# Fitting a minibinder to ribosomal protein L22

The site considered here, on 50S ribosomal protein L22 from Thermoproteaceae, is a largely helical surface where nonpolar side chains lie among positively charged ones. A binder must shield the oily groups from water without burying charges that have no partner.

Target sequence, possibly one domain of the protein: MPSPLVLHRLLAVRSLALRRGVWFRVRPAARALIDAVIIHLRRGGRVKSPALIDALKRAVEEALSLAAPLRVKAKALGYAIAAKLGITVDEERAIALGIQWINTPKRYRGEMLLTWTVAP

Starting minibinder, 91 residues: MTYEEEVDKFEKLQEELFSSIENILENDDVSPETMEKYEKLSEQYDKLSEEDEKEIKSKSPEEFDEVDKRILWLLFGGFDGYYENLEEFLQ

This is the structural model for those sequences.
Amino acid sequence: MPSPLVLHRLLAVRSLALRRGVWFRVRPAARALIDAVIIHLRRGGRVKSPALIDALKRAVEEALSLAAPLRVKAKALGYAIAAKLGITVDEERAIALGIQWINTPKRYRGEMLLTWTVAP
Amino acid sequence: MTYEEEVDKFEKLQEELFSSIENILENDDVSPETMEKYEKLSEQYDKLSEEDEKEIKSKSPEEFDEVDKRILWLLFGGFDGYYENLEEFLQ
């Protein structure tokens, strides 16, 4: 496995997750693994263990899933919320609902959801 | 277990986990026992972290005591530096 390519990918994934404010939502053990591997690769080391490579791939996938573009995350979330509310939404309304949910503090979410069930 | 004891356990697990990963990275993957130790430490650390996250998510920031802030430091790399993102995390 070419170390410089792996190093660049890990740094990019970590940086993206930090910029999107989701790095600390990644499981702590997965973060520890990514950070430890980054340090090891910067020293010119290699990742040899197939089991550790598999764990690293899962950690990277978790970070990328959390860092998905806002519109993609909002769409998936909006469809899930609409399904729970028993309403039908198109793609743009699903995105709008998801964005509104993401931007609404937990204590106000109940009130926010009522605006979607009583009046379009 | 008190919050102080839990924080000490968390710090120790973090150190042991990082050491186990370094051991695998710096040496040939010699035995299933070595991988098992890493996997058990990883699971223990995540379970303990999950418990602390659940506790913190049950409170508002005004309710955080000194132990909560120390756990936040361990989980988020600093209370002040990452506090701006905490409400998003607690959504």

All structures and outcomes here come from computation, not from laboratory measurement. Each round modifies the best design so far, called the baseline, and is judged against it.

## Helices 1 and 2 and their connecting loop

Round 1. The starting design has no reliably modelled binding position, so Leu25 in binder helix 1 has no assignable partners. How does p.Leu25Glu affect the thermodynamic favourability of binding?

Result: It is predicted to go down, and the baseline stays. The variant cannot be placed reliably either, so contacts do not explain the difference.

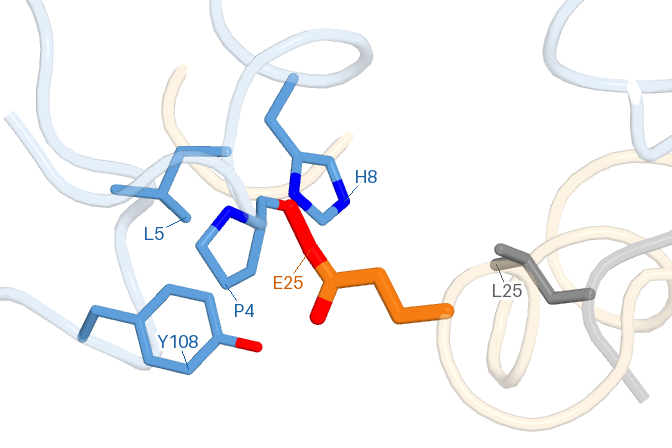
Close-up of p.Leu25Glu with the old binder laid onto the new pose, showing the old side chain in gray, the new one in orange and target Pro4, Leu5, His8 and Tyr108 in blue. Only one of the repeated predictions is pictured each time, with dashes for its possible hydrogen bonds; the discussion ignores those that don't recur across predictions.

Round 2. Binder Val30, in a loop, and Ser49, in helix 2, likewise have no defined partners. Could p.Val30Asp/p.Ser49Tyr weaken the interaction?

Result: Unlikely; it is predicted to strengthen it greatly, and both substitutions enter the baseline. In the now well-defined complex, binder Asp30 rests against target Ser49 and hydrogen-bonds to it. Binder Tyr49 lies against target Pro28 and Arg31, hydrogen-bonding to the arginine. These may anchor separate parts of the site, though neither substitution can be credited alone.

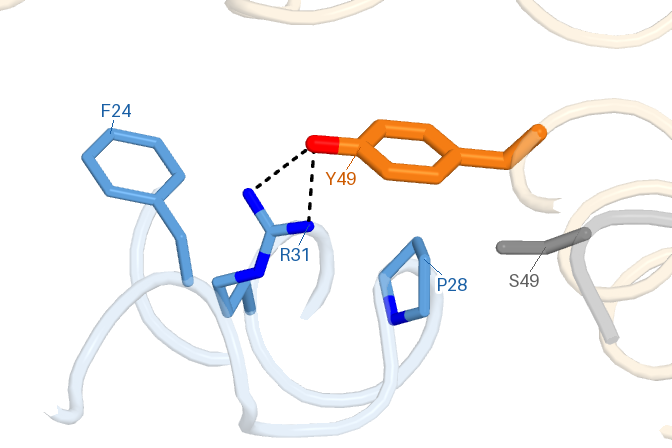
Close-up of binder p.Ser49Tyr with target Phe24, Pro28 and Arg31.

Round 3. In helix 1, binder Ile21 touches target Leu33 and Ala36, while binder Leu25 nestles among target Val37, His40, Val47 and Leu52. Would you estimate that p.Ile21Val/p.Leu25Met improves, impairs or maintains binding?

Result: Predicted binding is severely impaired, and the pair is dropped. The complex loses its definition. Valine is shorter than isoleucine and methionine more flexible than leucine, so either could loosen a close nonpolar fit.

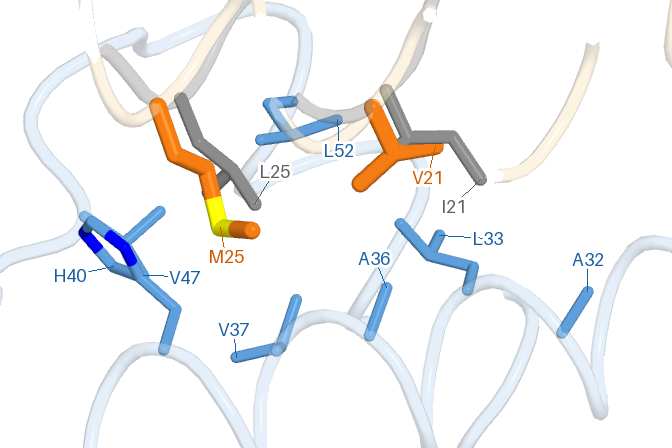
Close-up of p.Ile21Val/p.Leu25Met with target Leu33, Ala36, Val37, His40, Val47 and Leu52.

## Helix 3, the following loop and helix 1

Round 4. Binder Phe79, in a loop, lies against target Asp35 and Ile39. Would ordering p.Phe79Leu give a better binder than the baseline?

Result: No, a worse binder is predicted, so Phe79 stays. Leucine makes no lasting target contact, and the binder shifts position. The broad aromatic ring may support this loop in a way the smaller side chain cannot.

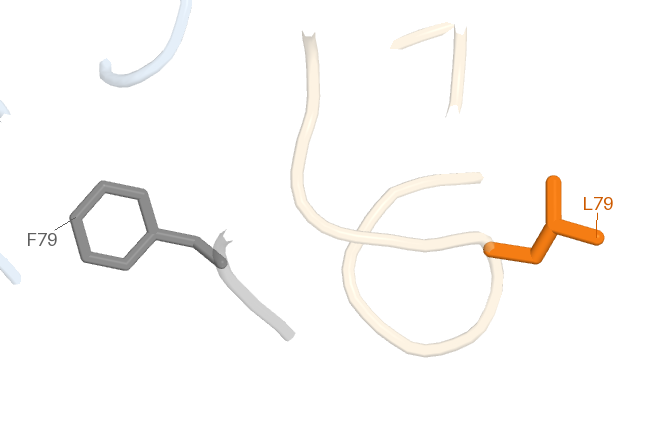
Close-up of p.Phe79Leu with the old binder laid onto the new pose and no target residue within drawing range.

Round 5. Binder Leu25 occupies the pocket around target Val37 and Val47, and binder Phe76, in helix 3, meets target Phe24. Is binding preserved, improved or reduced following p.Leu25Ile/p.Phe76Trp?

Result: Greatly reduced, according to the model, and neither is kept. No clear binding arrangement emerges. Isoleucine branches nearer the backbone than leucine, and tryptophan is bulkier than phenylalanine; either shape might fit poorly.

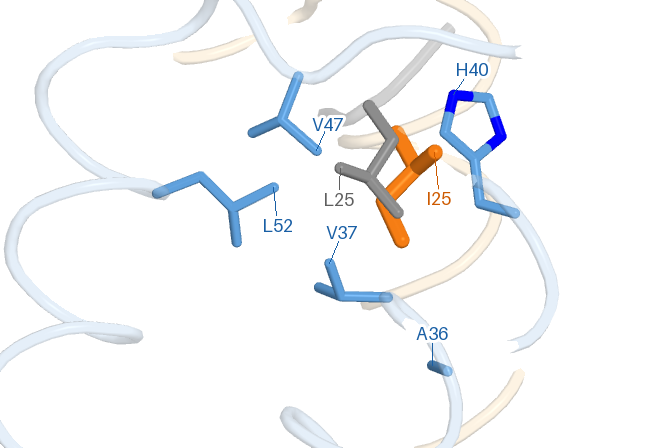
Close-up of p.Leu25Ile with target Ala36, Val37, His40, Val47 and Leu52.

Round 6. Binder Ile24 touches target Leu52, part of the pocket holding binder Leu25. True or false: would p.Ile24Thr/p.Leu25Val boost affinity?

Result: False; predicted affinity falls steeply, and the baseline stands. The binder has no dependable placement. Both substitutions remove nonpolar surface, which plausibly leaves target Leu52 and its neighbours poorly covered.

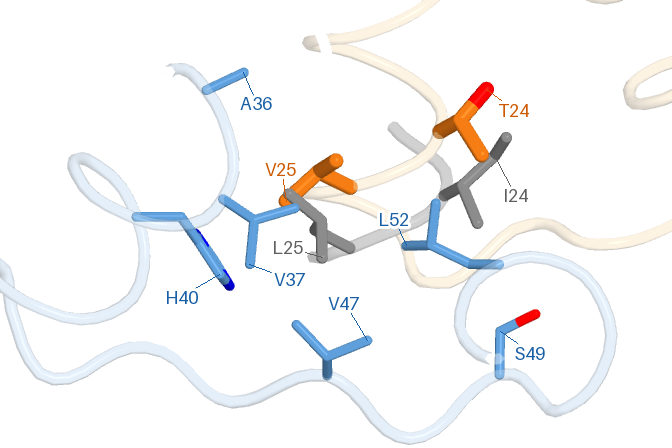
Close-up of p.Ile24Thr/p.Leu25Val with target Val37, His40, Val47 and Leu52.

## Around target Pro28 and Ala29

Round 7. Binder Asp46, in helix 2, forms a salt bridge with target Arg27, touches target Pro28 and hydrogen-bonds to the backbone of target Ala29. Binder Asn85, in helix 4, rests on target Phe24. How does p.Asp46Glu/p.Asn85Leu affect the favourability of binding?

Result: It is computed to go down sharply, and the pair is discarded. The bound arrangement becomes uncertain. Glutamate keeps the charge, but its extra length may spoil the backbone hydrogen bond. The leucine could equally be responsible.

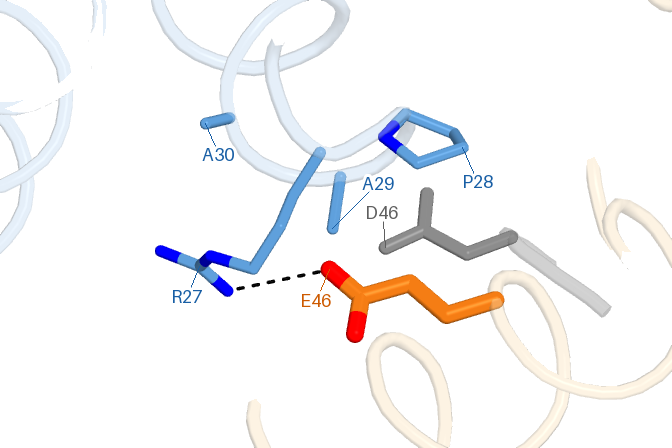
Close-up of p.Asp46Glu with target Arg27, Pro28, Ala29 and Ala30.

Round 8. Binder Leu17, in helix 1, sits against target Ala29. Could p.Leu17Tyr weaken the interaction?

Result: Yes, it is expected to weaken it greatly, so Leu17 stays. This substitution alone leaves the model without a convincing complex. Alanine's tiny side chain lets a partner approach closely, probably leaving little room for a rigid ring and its hydroxyl.

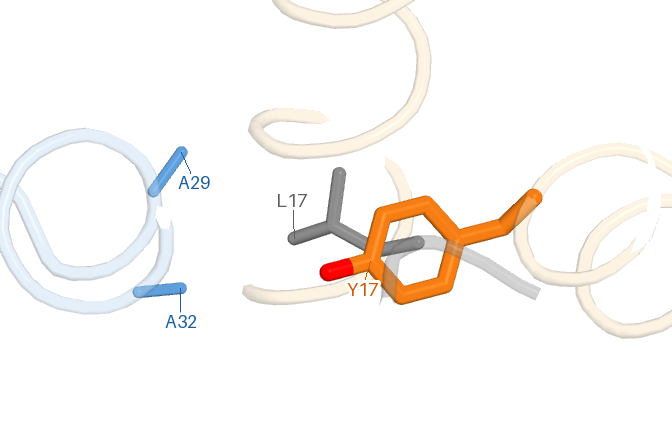
Close-up of p.Leu17Tyr, laid onto the earlier design's pose, with target Ala29 and Ala32.

## The target's Ser49 loop and Pro28 patch

Round 9. Binder Leu25 sits in its largely nonpolar pocket, and binder Asp30 hydrogen-bonds to target Ser49. Is p.Leu25Arg/p.Asp30Tyr likely to improve, impair or maintain binding?

Result: It is predicted to impair binding severely, and the baseline is unchanged. The binder cannot be positioned with confidence. Burying arginine's charge would be costly, and tyrosine may not reproduce aspartate's short-reach hydrogen bond, but these effects cannot be separated.

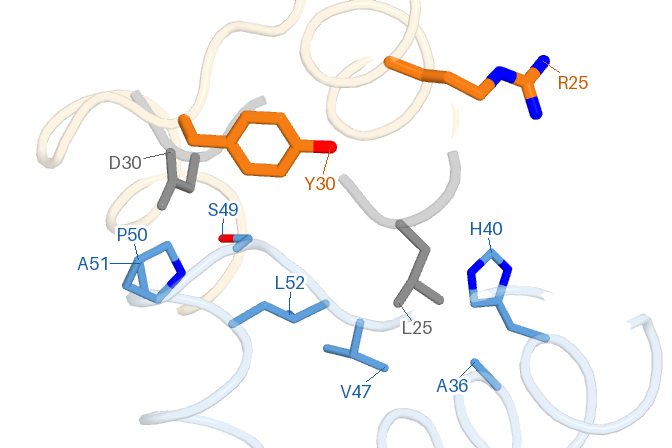
Close-up of p.Leu25Arg/p.Asp30Tyr, laid onto the earlier design's pose, with target His40, Val47, Ser49, Ala51 and Leu52.

Round 10. Binder Tyr45, in helix 2, covers target Pro28 and Ala29. Would choosing p.Tyr45Asp give a better binder?

Result: No, a far worse one is predicted, and Tyr45 is retained. No trustworthy binding geometry remains. Aromatic rings pack well against proline, whereas aspartate probably both uncovers this patch and puts a charge beside nonpolar atoms.

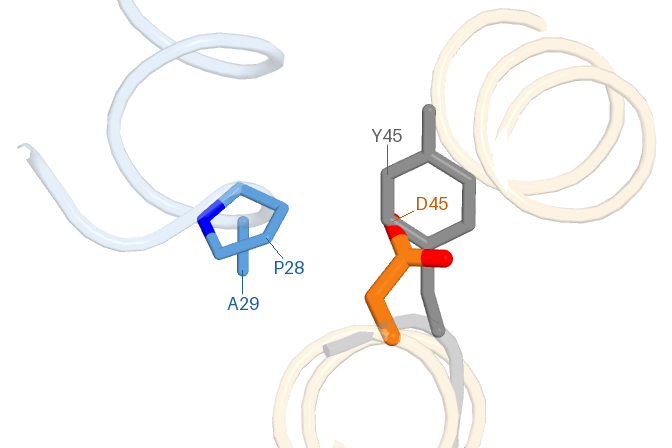
Close-up of p.Tyr45Asp with target Pro28 and Ala29.

Round 11. Binder Asp46 engages target Arg27, Pro28 and Ala29, while binder Phe89, in helix 4, meets target Phe24. Is binding preserved, improved or reduced following p.Asp46Asn/p.Phe89Leu?

Result: Roughly preserved in the prediction, so the baseline stays. Binder Asn46 keeps the hydrogen bond to the target's Ala29 backbone but loses the salt bridge and proline contact. Binder Leu89 has no consistent partner, and binder Phe79 no longer rests on target Asp35. Together with round 7, this suggests that length may matter more than charge at binder position 46, although neither round isolates it.

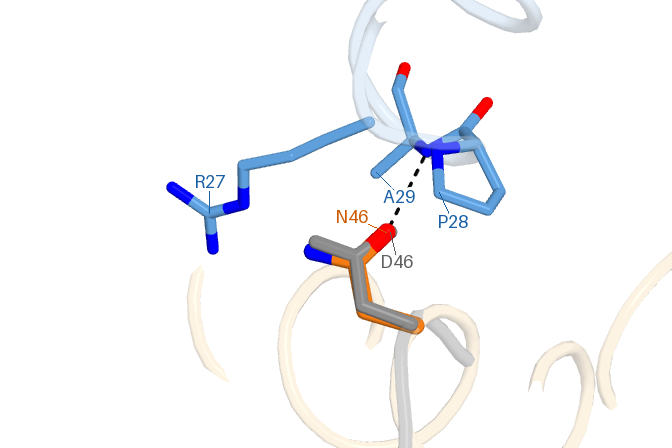
Close-up of p.Asp46Asn with target Arg27, Pro28 and Ala29.

Round 12. Binder Asp30 hydrogen-bonds to target Ser49, and binder Asn85 touches target Phe24. True or false: would p.Asp30Tyr/p.Asn85Leu raise affinity?

Result: False; modelled affinity drops a long way, and neither is adopted. The complex is again poorly defined. Each substitution has appeared in another unfavourable pair but never alone, so the loss of either small polar residue, or both, could be the cause.

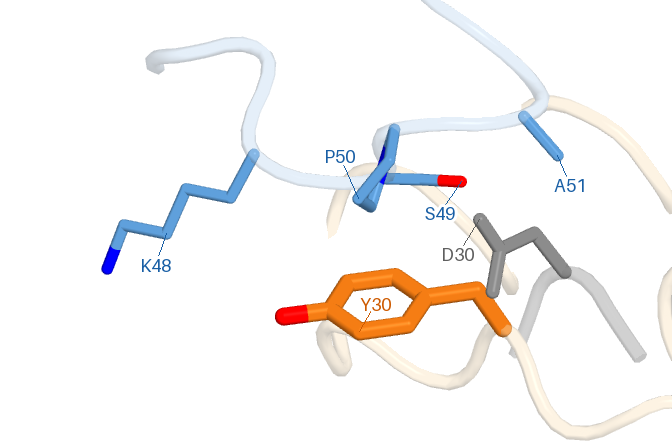
Close-up of p.Asp30Tyr with target Lys48, Ser49, Pro50 and Ala51.

## Along binder helix 1

Round 13. Binder Leu25 fills the pocket bordered by target His40, a residue that binder Glu26 only grazes. What does p.Leu25Phe/p.Glu26Asp do to the favourability of binding?

Result: It falls greatly in the prediction, and the baseline holds. The binder finds no settled position. Phenylalanine may be the wrong shape for the pocket, as other replacements may have been, while aspartate is less suited to a helix than glutamate.

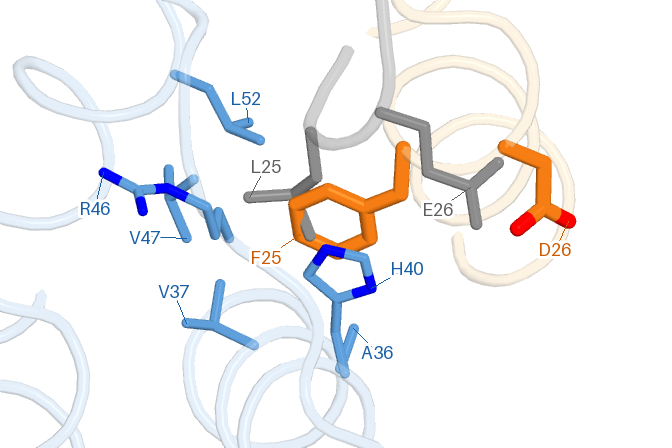
Close-up of p.Leu25Phe/p.Glu26Asp with target Val37, His40, Arg46, Val47 and Leu52.

Round 14. Binder Leu17 touches target Ala29, whereas binder Glu53, in helix 2, has no regular target partner. Could p.Leu17Ile/p.Glu53Thr weaken the interaction?

Result: Yes, a large weakening is predicted, and the pair is set aside. The variant's placement is unresolved. As in round 8, leucine's particular shape may matter. However, both new residues branch next to the backbone, and either could unsettle its helix.

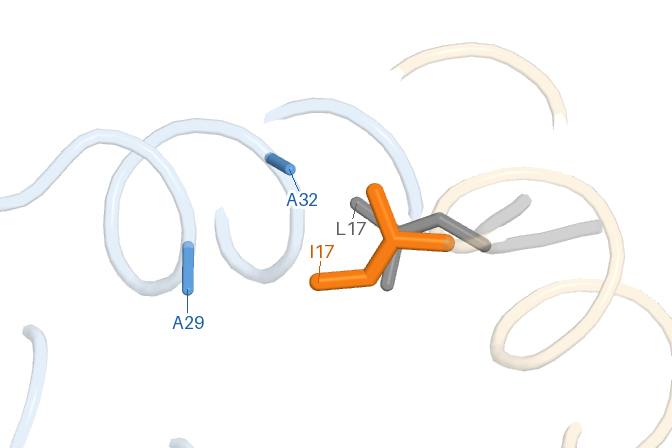
Close-up of p.Leu17Ile with target Ala29 and Ala32.

## Helix 3 and the binder's loops

Round 15. Binder Phe76 lies against target Phe24. Would you expect p.Phe76Val to improve, impair or maintain binding?

Result: It is predicted to improve binding greatly, and Val76 joins the baseline. Valine only brushes target Phe24, but binder Asp80 gains a salt bridge with target Arg42. Removing bulk may let the neighbouring loop settle into a better position. That reading also fits round 5, where the larger tryptophan belonged to an unfavourable pair.

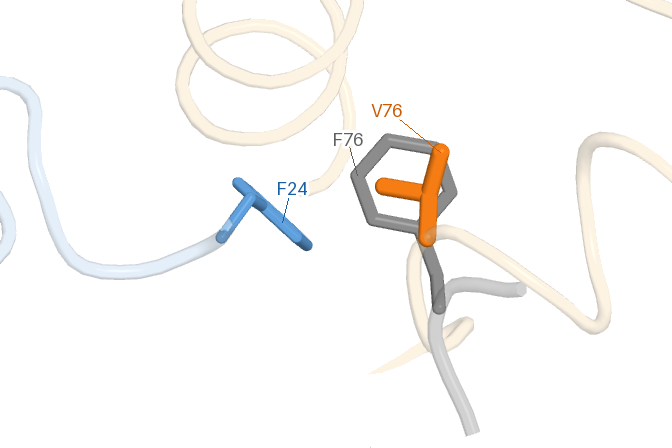
Close-up of p.Phe76Val with target Phe24.

Round 16. In this baseline, binder Phe79 makes only glancing contact with target Asp35. Would ordering p.Phe79Asp give a better binder?

Result: No, a much worse binder is expected, so Phe79 remains. Aspartate finds no stable partner, and the bridge from binder Asp80 to target Arg42 disappears. Since leucine also fared worse here, the ring may help organise the loop. Repulsion from target Asp35 could add to the penalty.

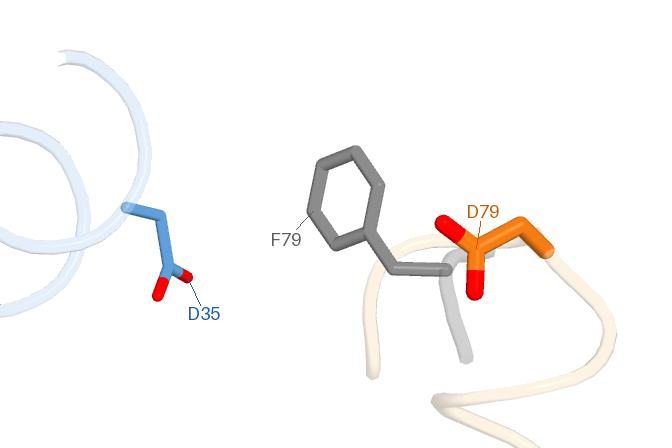
Close-up of p.Phe79Asp with target Asp35.

Round 17. Binder Asp28, in the loop after helix 1, lies against target Lys48 and forms a salt bridge with it. Is binding preserved, improved or reduced following p.Asp28Gly?

Result: Predicted binding is reduced, and Asp28 is kept. Glycine holds no persistent contact with the target. Losing the charge pair is the likely reason, perhaps compounded by a more flexible loop.

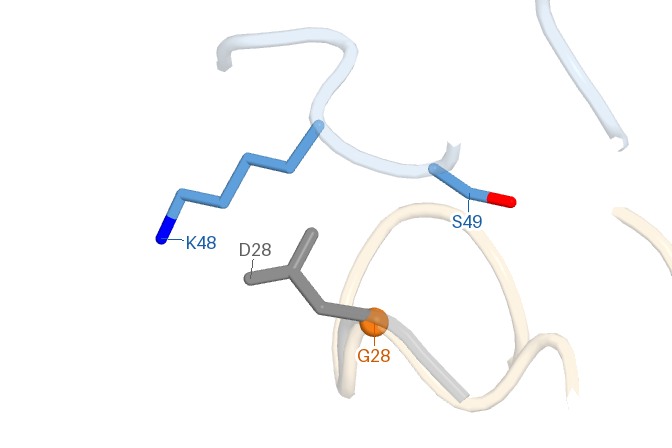
Close-up of p.Asp28Gly with target Lys48 and Ser49.

## The whole interface

The best design is the baseline from round 15, carrying p.Val30Asp/p.Ser49Tyr/p.Phe76Val. Its interface is modelled with confidence, and its predicted binding is far better than that of the start.

Final sequence: MTYEEEVDKFEKLQEELFSSIENILENDDDSPETMEKYEKLSEQYDKLYEEDEKEIKSKSPEEFDEVDKRILWLLVGGFDGYYENLEEFLQ

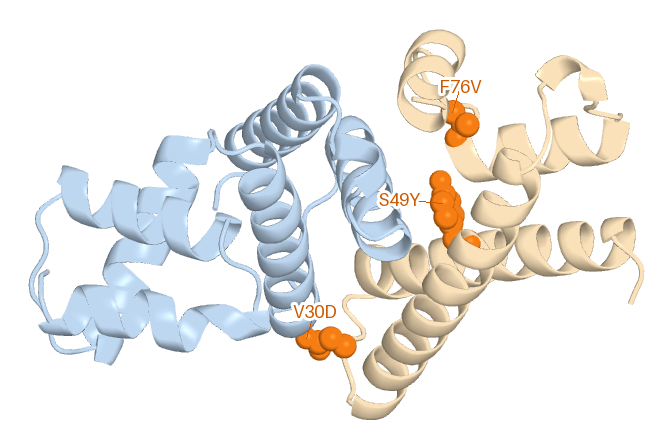
The final complex, with the target in pale blue, the binder in pale orange and side chains that differ from the start as orange spheres.

The predictions favour a closely fitted aliphatic face on binder helix 1. Leu17 meets target Ala29, Ile21 meets target Leu33 and Ala36, Ile24 meets target Leu52, and Leu25 sits among target Val37, His40, Val47 and Leu52. Most evidence for these side chains comes from paired substitutions. Binder Phe18 and Met35 add nonpolar contacts whose importance is untested.

On binder helix 2, the models favour aromatic Tyr45 and Tyr49 over target Pro28, with a short hydrogen-bond acceptor at position 46 for the target's Ala29 backbone. In the binder's loops they favour aspartates with defined partners: Asp28 for target Lys48, Asp30 for target Ser49 and Asp80 for target Arg42. Binder Asn85, Glu88 and Phe89 cover target Phe24, while binder position 76 does better with compact valine and position 79 with its aromatic ring.

The predictions argue against reshaping the aliphatic face, even conservatively, against bulk at binder position 76, and against replacing binder Tyr45 or Phe79 with an acid, however positively charged the surrounding target surface is.